Editing a minibinder against a DUF4865 family protein

The starting design is a 73-residue minibinder that lays one strand along the sheet of its target, a DUF4865 family protein, and rests two helices on the neighbouring surface.

Target sequence: MGVPFEEKMGIIERRIAENGSKLNGFPGLLFKAYLVAKRHEGYSDENRYAPFYVWENAQSMTAFLQSPAFKTLTQDFGWPQIDTWLALHIPCIDEIRNSPWLSITRHTIPPHSDLSLTAQDGDLSAWDVSRWQHLQADFGDAPQRGKENYRITYIASGAW

Starting binder: MRRRSINDDDDDIIIMMLIVKVNDETIRDFAEKYGLTEEDAEEVIGYAILLDVDDWEEFLAWWRREVDDDDDD

Computed backbone of the complex, before any changes:
Amino acid sequence: MGVPFEEKMGIIERRIAENGSKLNGFPGLLFKAYLVAKRHEGYSDENRYAPFYVWENAQSMTAFLQSPAFKTLTQDFGWPQIDTWLALHIPCIDEIRNSPWLSITRHTIPPHSDLSLTAQDGDLSAWDVSRWQHLQADFGDAPQRGKENYRITYIASGAW
Amino acid sequence: MRRRSINDDDDDIIIMMLIVKVNDETIRDFAEKYGLTEEDAEEVIGYAILLDVDDWEEFLAWWRREVDDDDDD
């Protein structure tokens, strides 16, 4: 019943092309990475489907959360887990556009750290101030052992 | 407002990731309602969330037409 992953990629890309502004046109979206983790691939032990959004500001994110699309999602499927971060450094999309993998680490920020001294390593660096963790993410050619790995099925630029 | 590098004083860029782990009861109810296996239901739900679907009935019809072979029932 299912199709091979590469064939599914083509189907997903075709749908994006047919519905482009609807999928990629949220105001203030800088880019969206379409992330999939499959059990037994890329050091993953479960299946995950994780849209990864980079918003210009919090107002743009709240507008998305208030959208009919998000309302429908939560009414049909309940509250998803949402992770959010304050970005310190993001990549230029042209540098990462063709990367097949995203590898994430989340490191505890030691208590009493001087946040003004935070290193901004990785292609993307951010803070989770709810859990006091420093996020680093790298867009690369292969999954990295010991990290949270996702296959990047597509990266869409925002329309703005 | 134009895209700018991080640390620009005008904007605070927010990264958001939805991690979709739909509970088993929701998957079973969806599978029963639409005549799918639980494995297929999990996959369809996962992609619907990934693609920001806002019309679930249209998405499932499209999925059956383009991704699955609907002749199998």

Binder residues I14 to I19 form backbone hydrogen bonds with target P51, Y53 and W55 on one side and Q81, D83 and W85 on the other. The binder's second helix meets target I12, Y34, L73 and F77, and its third lies against target I11 and R15. All structures and binding outcomes here come from computation, not measurement. Each trial edits the best design so far and is compared with it, and an edit is carried forward only where stated.

1. R3→K swaps one positive residue for another at a binder loop position with no stable target contact. The predicted verdict is neutral. Lysine finds no partner either, which probably explains the tie.

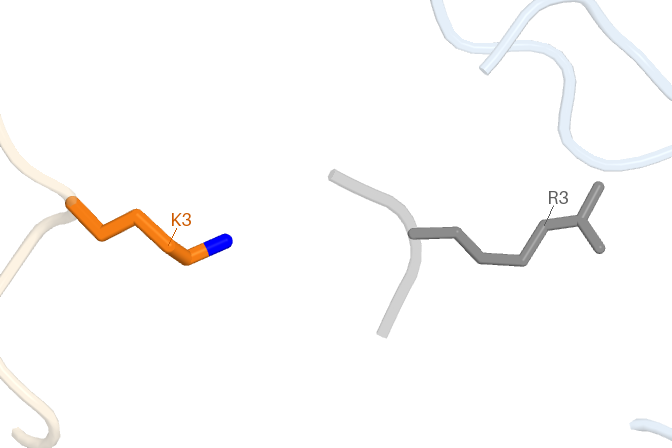
R3→K, with the old binder overlaid on the new pose, the old side chain gray and the new one orange; target residues, blue in close-ups, are too distant to draw. In every panel, a dashed line is a polar contact in that particular model; only those that persist from model to model count as bonds in the text.

2. I6→L alters a binder loop residue resting on target A87 and L88. The prediction: no real change in binding. Leucine holds neither contact, suggesting that they contribute little.

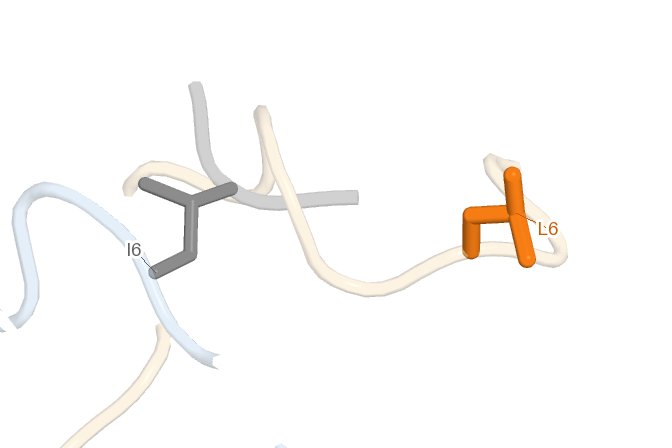
I6→L, with the old binder overlaid on the new pose and no target residue in range.

3. D69→T removes a charge from the binder's third helix, where the aspartate has no lasting target contact. The computed outcome for engagement of the target is essentially no change. Threonine also stays clear, so there seems little to gain or lose.

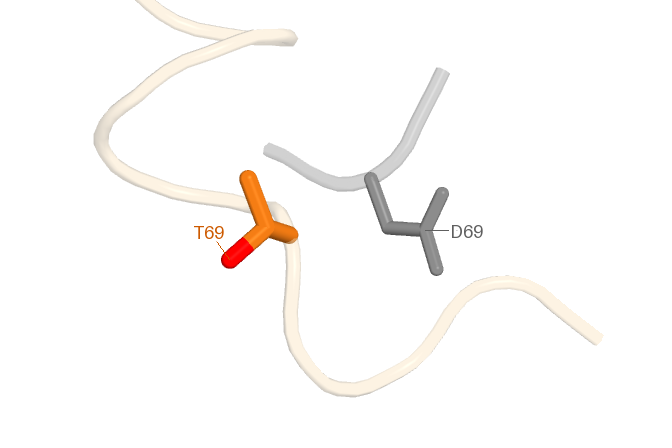
D69→T, with no target residue near enough to draw.

4. V67→M lengthens a binder side chain in the third helix that touches target I11. With it applied, binding is predicted to be maintained. Methionine reaches target K8 and I12 as well, but the cost of ordering a flexible chain may offset the extra packing.

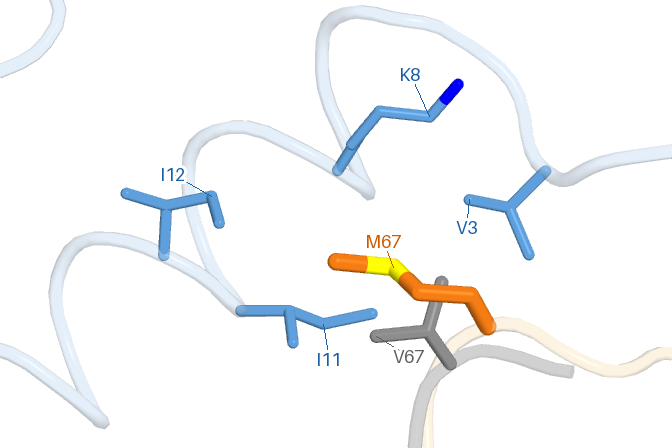
V67→M beside target V3, K8, I11 and I12.

5. F59→H replaces the binder ring lying against target R15. Modelled affinity holds steady. The smaller, more polar histidine only grazes that arginine, so the original contact is probably not a major anchor.

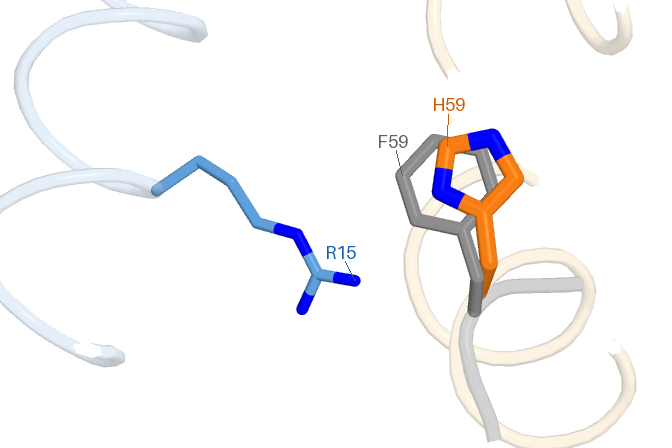
F59→H beside target R15.

6. I6→E puts a charge where the binder's isoleucine meets target A87 and L88. The edit is predicted to be neutral for binding. Glutamate lets go of both, as leucine does, again suggesting that this loop contact is dispensable.

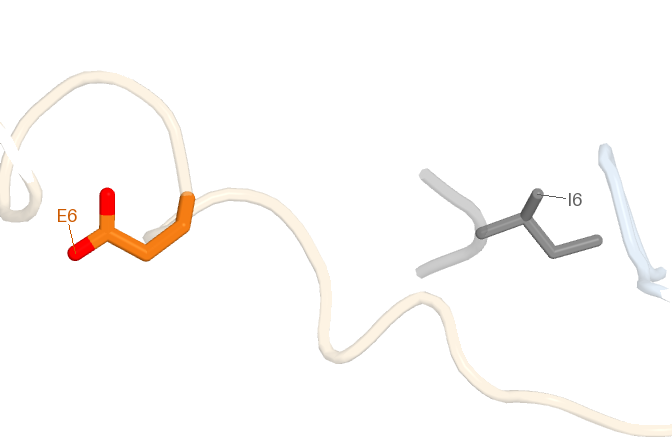
I6→E, with the old binder overlaid on the new pose and no target residue nearby.

7. I14→L edits a binder strand residue that pairs with the backbone of target W55 and touches A58 and M61. The computed verdict is neutral. Leucine keeps all of this and adds target L86, so either hydrophobic shape appears to fit.

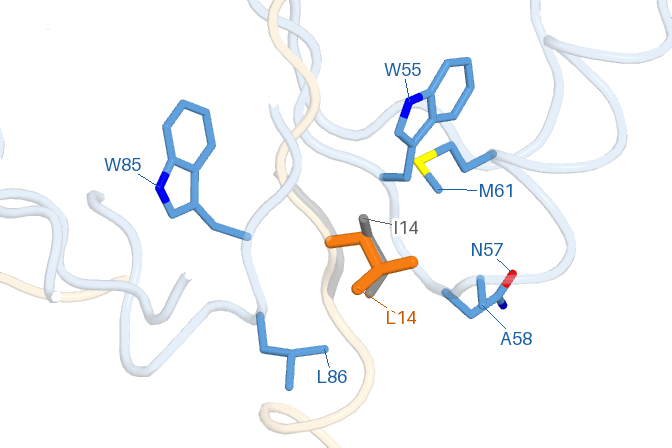
I14→L among target W55, A58, M61 and L86.

8. I15→V trims a binder strand residue nestled against target F52, W85, A87 and L124. The expected result: about the same binding. Valine loses A87 but retains the others and the backbone bond to W85, which is apparently enough.

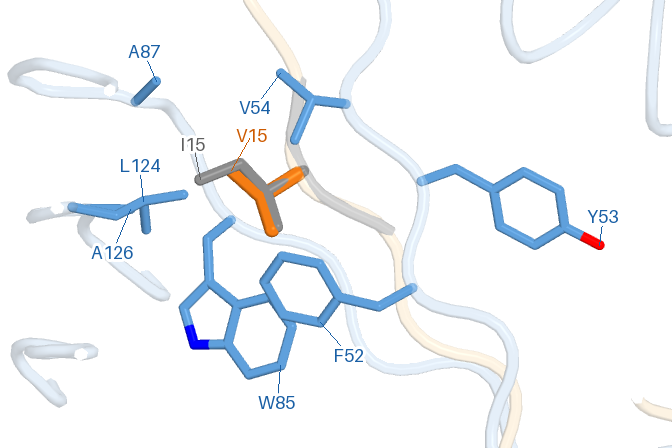
I15→V among target F52, W85, A87 and L124.

9. I19→E changes a binder strand residue that leans on target R48 and Q81 and pairs with the Q81 backbone. The predicted effect on engagement is negligible. Glutamate keeps the backbone bond and forms a salt bridge with R48, but sits near the like charges of target E46 and D83. Attraction and repulsion may cancel.

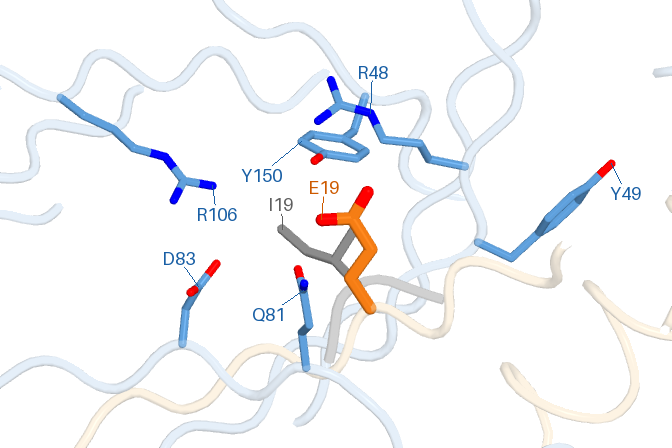
I19→E near target R48, Q81, D83 and R106.

10. M17→I introduces branching where the binder strand contacts target A50, F52, W85 and I104. With this edit, modelled binding is maintained. Isoleucine retains only F52 and the backbone bond to target D83. Its preference for strands might compensate for the lost packing, though the contacts alone do not explain the tie.

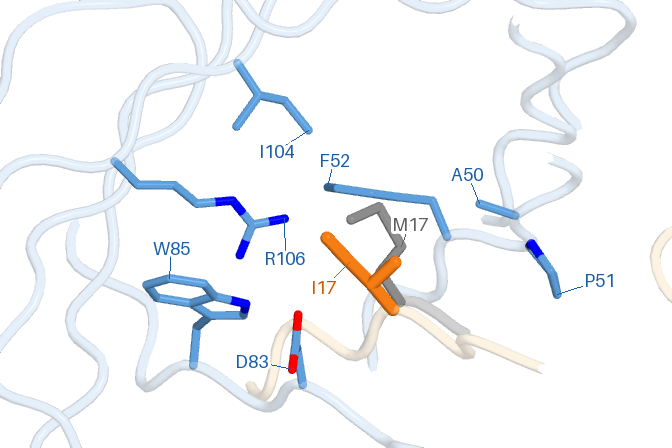
M17→I among target A50, F52, D83, W85 and I104.

11. I19→T puts a small polar residue in place of the binder isoleucine touching target R48 and Q81. Predicted affinity rises sharply, and the edit is carried forward. Threonine keeps the R48 contact and the Q81 backbone bond, while the strand repacks: binder M17 gains target Y150, L18 trades target Y53 for L73, and V20 gains target F77. A plausible reason is that threonine keeps the branching that strands favor while suiting these charged surroundings without adding a charge.

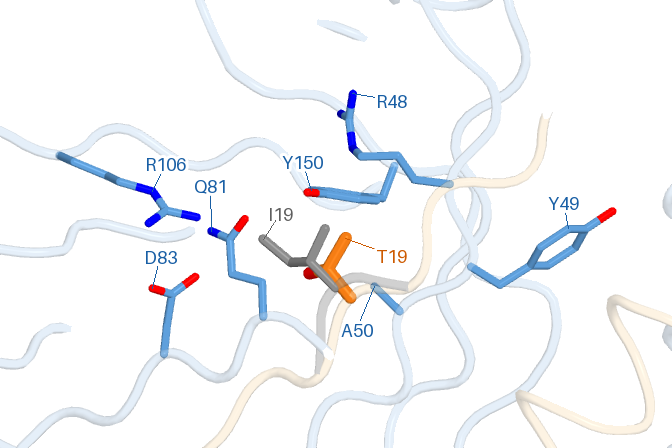
I19→T near target R48, Q81, D83 and Y150.

12. E39→R reverses a charge in the binder's second helix, at a position making no consistent target contact. It is computed to be neutral for binding. Arginine likewise engages nothing, so the sign of this charge seems unimportant.

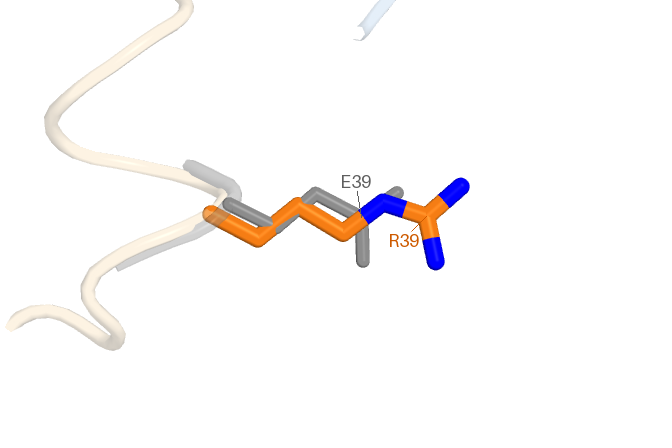
E39→R, with no target residue close enough to show.

13. G46→W adds a large ring in the binder's second helix, where glycine just brushes target Y49. The predicted verdict is a large loss. Tryptophan contacts target K8, Y34, Y49 and T153, with a backbone hydrogen bond to Y34, but binder M17 loses target I104 and Y150. The bulk probably shifts how the binder sits, costing more than the new contacts return.

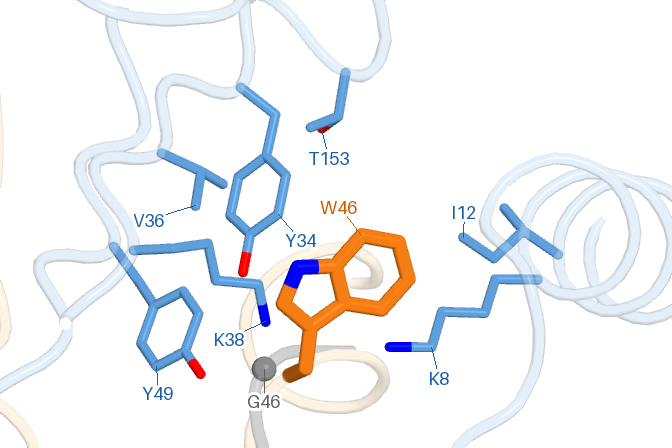
G46→W among target K8, Y34, Y49 and T153.

14. F30→L removes a ring in the binder's first helix that rests on target F77. The prediction: a worse binder. Leucine makes no lasting target contact, suggesting that the reach or aromatic face of phenylalanine matters here.

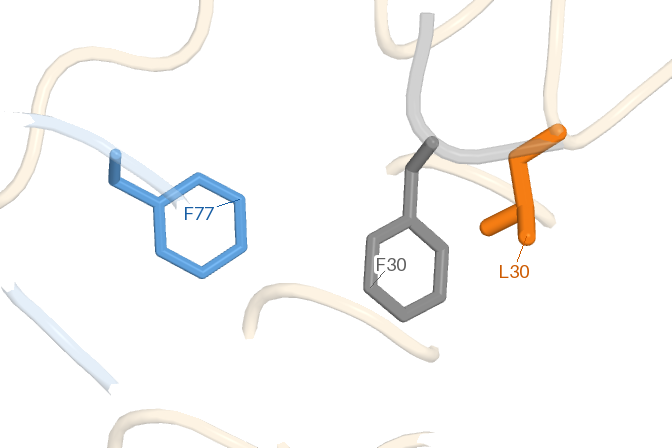
F30→L beside target F77.

15. T19→H replaces the binder threonine that touches target R48 and pairs with Q81. The modelled outcome for engagement is a large loss. Histidine keeps the backbone bond, leans on Q81 and hydrogen-bonds to target D83, but leaves R48, while binder L18 loses target L73 and P80. Its ring may fit this stretch less well than isoleucine, glutamate or threonine, all of which engage R48.

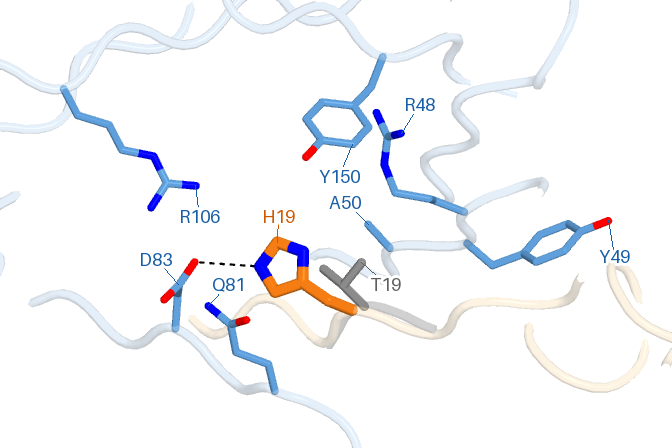
T19→H near target R48, Q81, D83 and R106.

16. W56→M changes a residue in the binder's third helix that, in the best design so far, touches target T72 and D76 and hydrogen-bonds to the latter. With it applied, predicted binding is enhanced, and the edit is carried forward. Methionine touches only T72. Elsewhere, binder K33 gains a hydrogen bond to the backbone of target Q75, and binder Y47 gains one to the backbone of target F5, plus contact with M9. The slimmer side chain may let the helices settle better, although some contacts with target I11, I12 and R15 disappear.

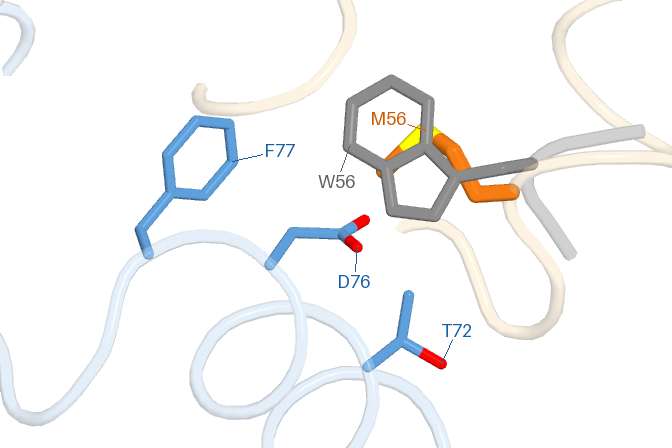
W56→M beside target T72, D76 and F77.

17. L50→V shortens a residue in the binder's second helix surrounded by target F5, M9, Y34, Y49, A50 and P51. Computed affinity falls. Valine retains just Y34 and the backbone hydrogen bond to target K32. It probably underfills this hydrophobic pocket, and its branching is less suited to a helix.

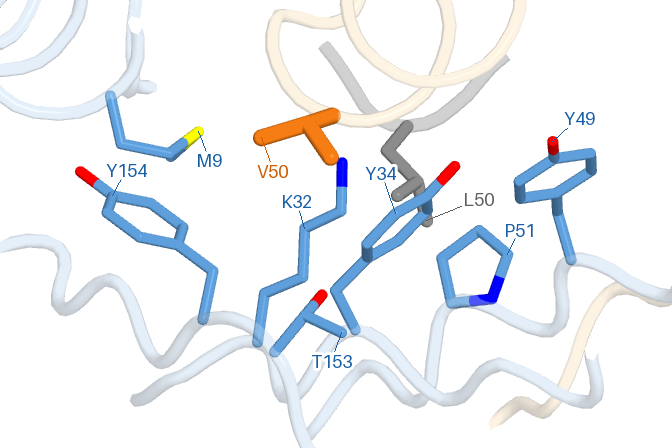
L50→V among target M9, K32, Y34, Y49 and P51.

18. D54→Y enlarges a binder loop residue that now touches target P68 and makes a backbone hydrogen bond to T72. The edit is expected to be neutral for binding. Tyrosine preserves both interactions, which seem to depend little on the side chain.

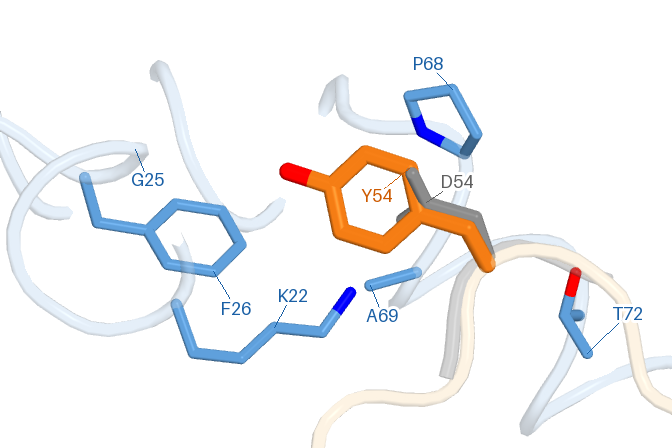
D54→Y near target K22, F26, P68 and T72.

19. I13→T makes a binder loop residue polar where it contacts target L30, E56, A87 and I90. The predicted verdict is neutral. Threonine holds on to A87 alone, backbone bond included, so that pairing may matter more than the surrounding packing.

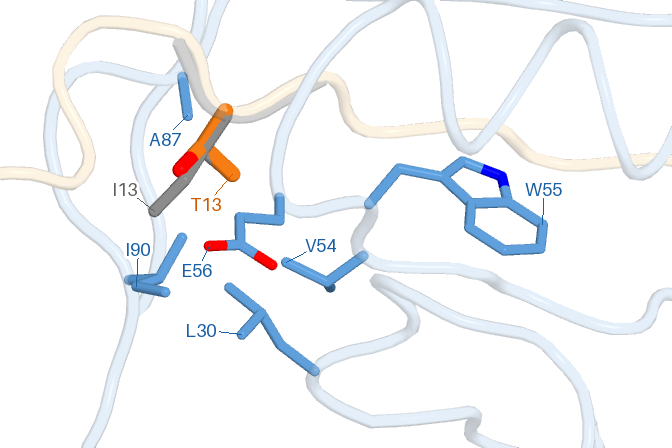
I13→T among target L30, E56, A87 and I90.

The best design overall is I19→T + W56→M, from trial 16. It is predicted to bind far better than the start, with a confidently modelled interface.

Final binder: MRRRSINDDDDDIIIMMLTVKVNDETIRDFAEKYGLTEEDAEEVIGYAILLDVDDMEEFLAWWRREVDDDDDD

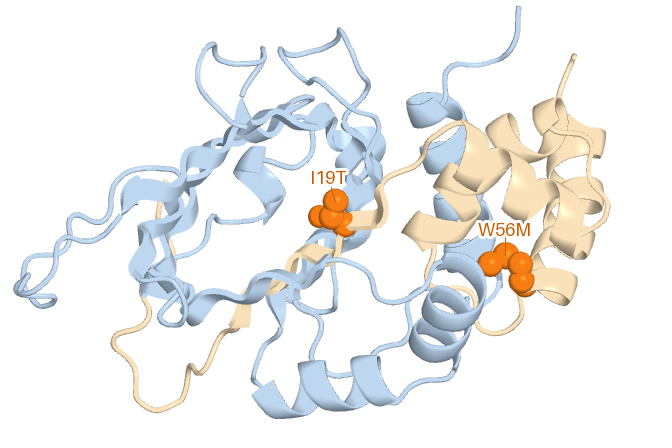
The final complex, with the target pale blue, the binder pale orange and the side chains from I19→T + W56→M as orange spheres.

For this target, the predictions favor a binder strand paired through its backbone on both sides, with hydrophobic side chains at binder positions 14 to 18 against target F52, M61, I82, W85 and their neighbours. Conservative swaps are tolerated at 14, 15 and 17, while 16 and 18 are well packed but untested. At binder position 19, beside target R48 and D83, small, uncharged threonine does much better than isoleucine or histidine, and glutamate only matches isoleucine.

In the binder's helices, the predictions favor phenylalanine at 30 against target F77, leucine at 50 filling the pocket around target Y34 and P51, glycine over tryptophan at 46, and flexible methionine over tryptophan at 56. The edits tried at binder positions 3, 6, 13, 39, 54, 59, 67 and 69 make little difference. The predictions argue against bulky rings at 19 or 46 and smaller side chains at 30 or 50, and against judging an edit only by the contacts it adds.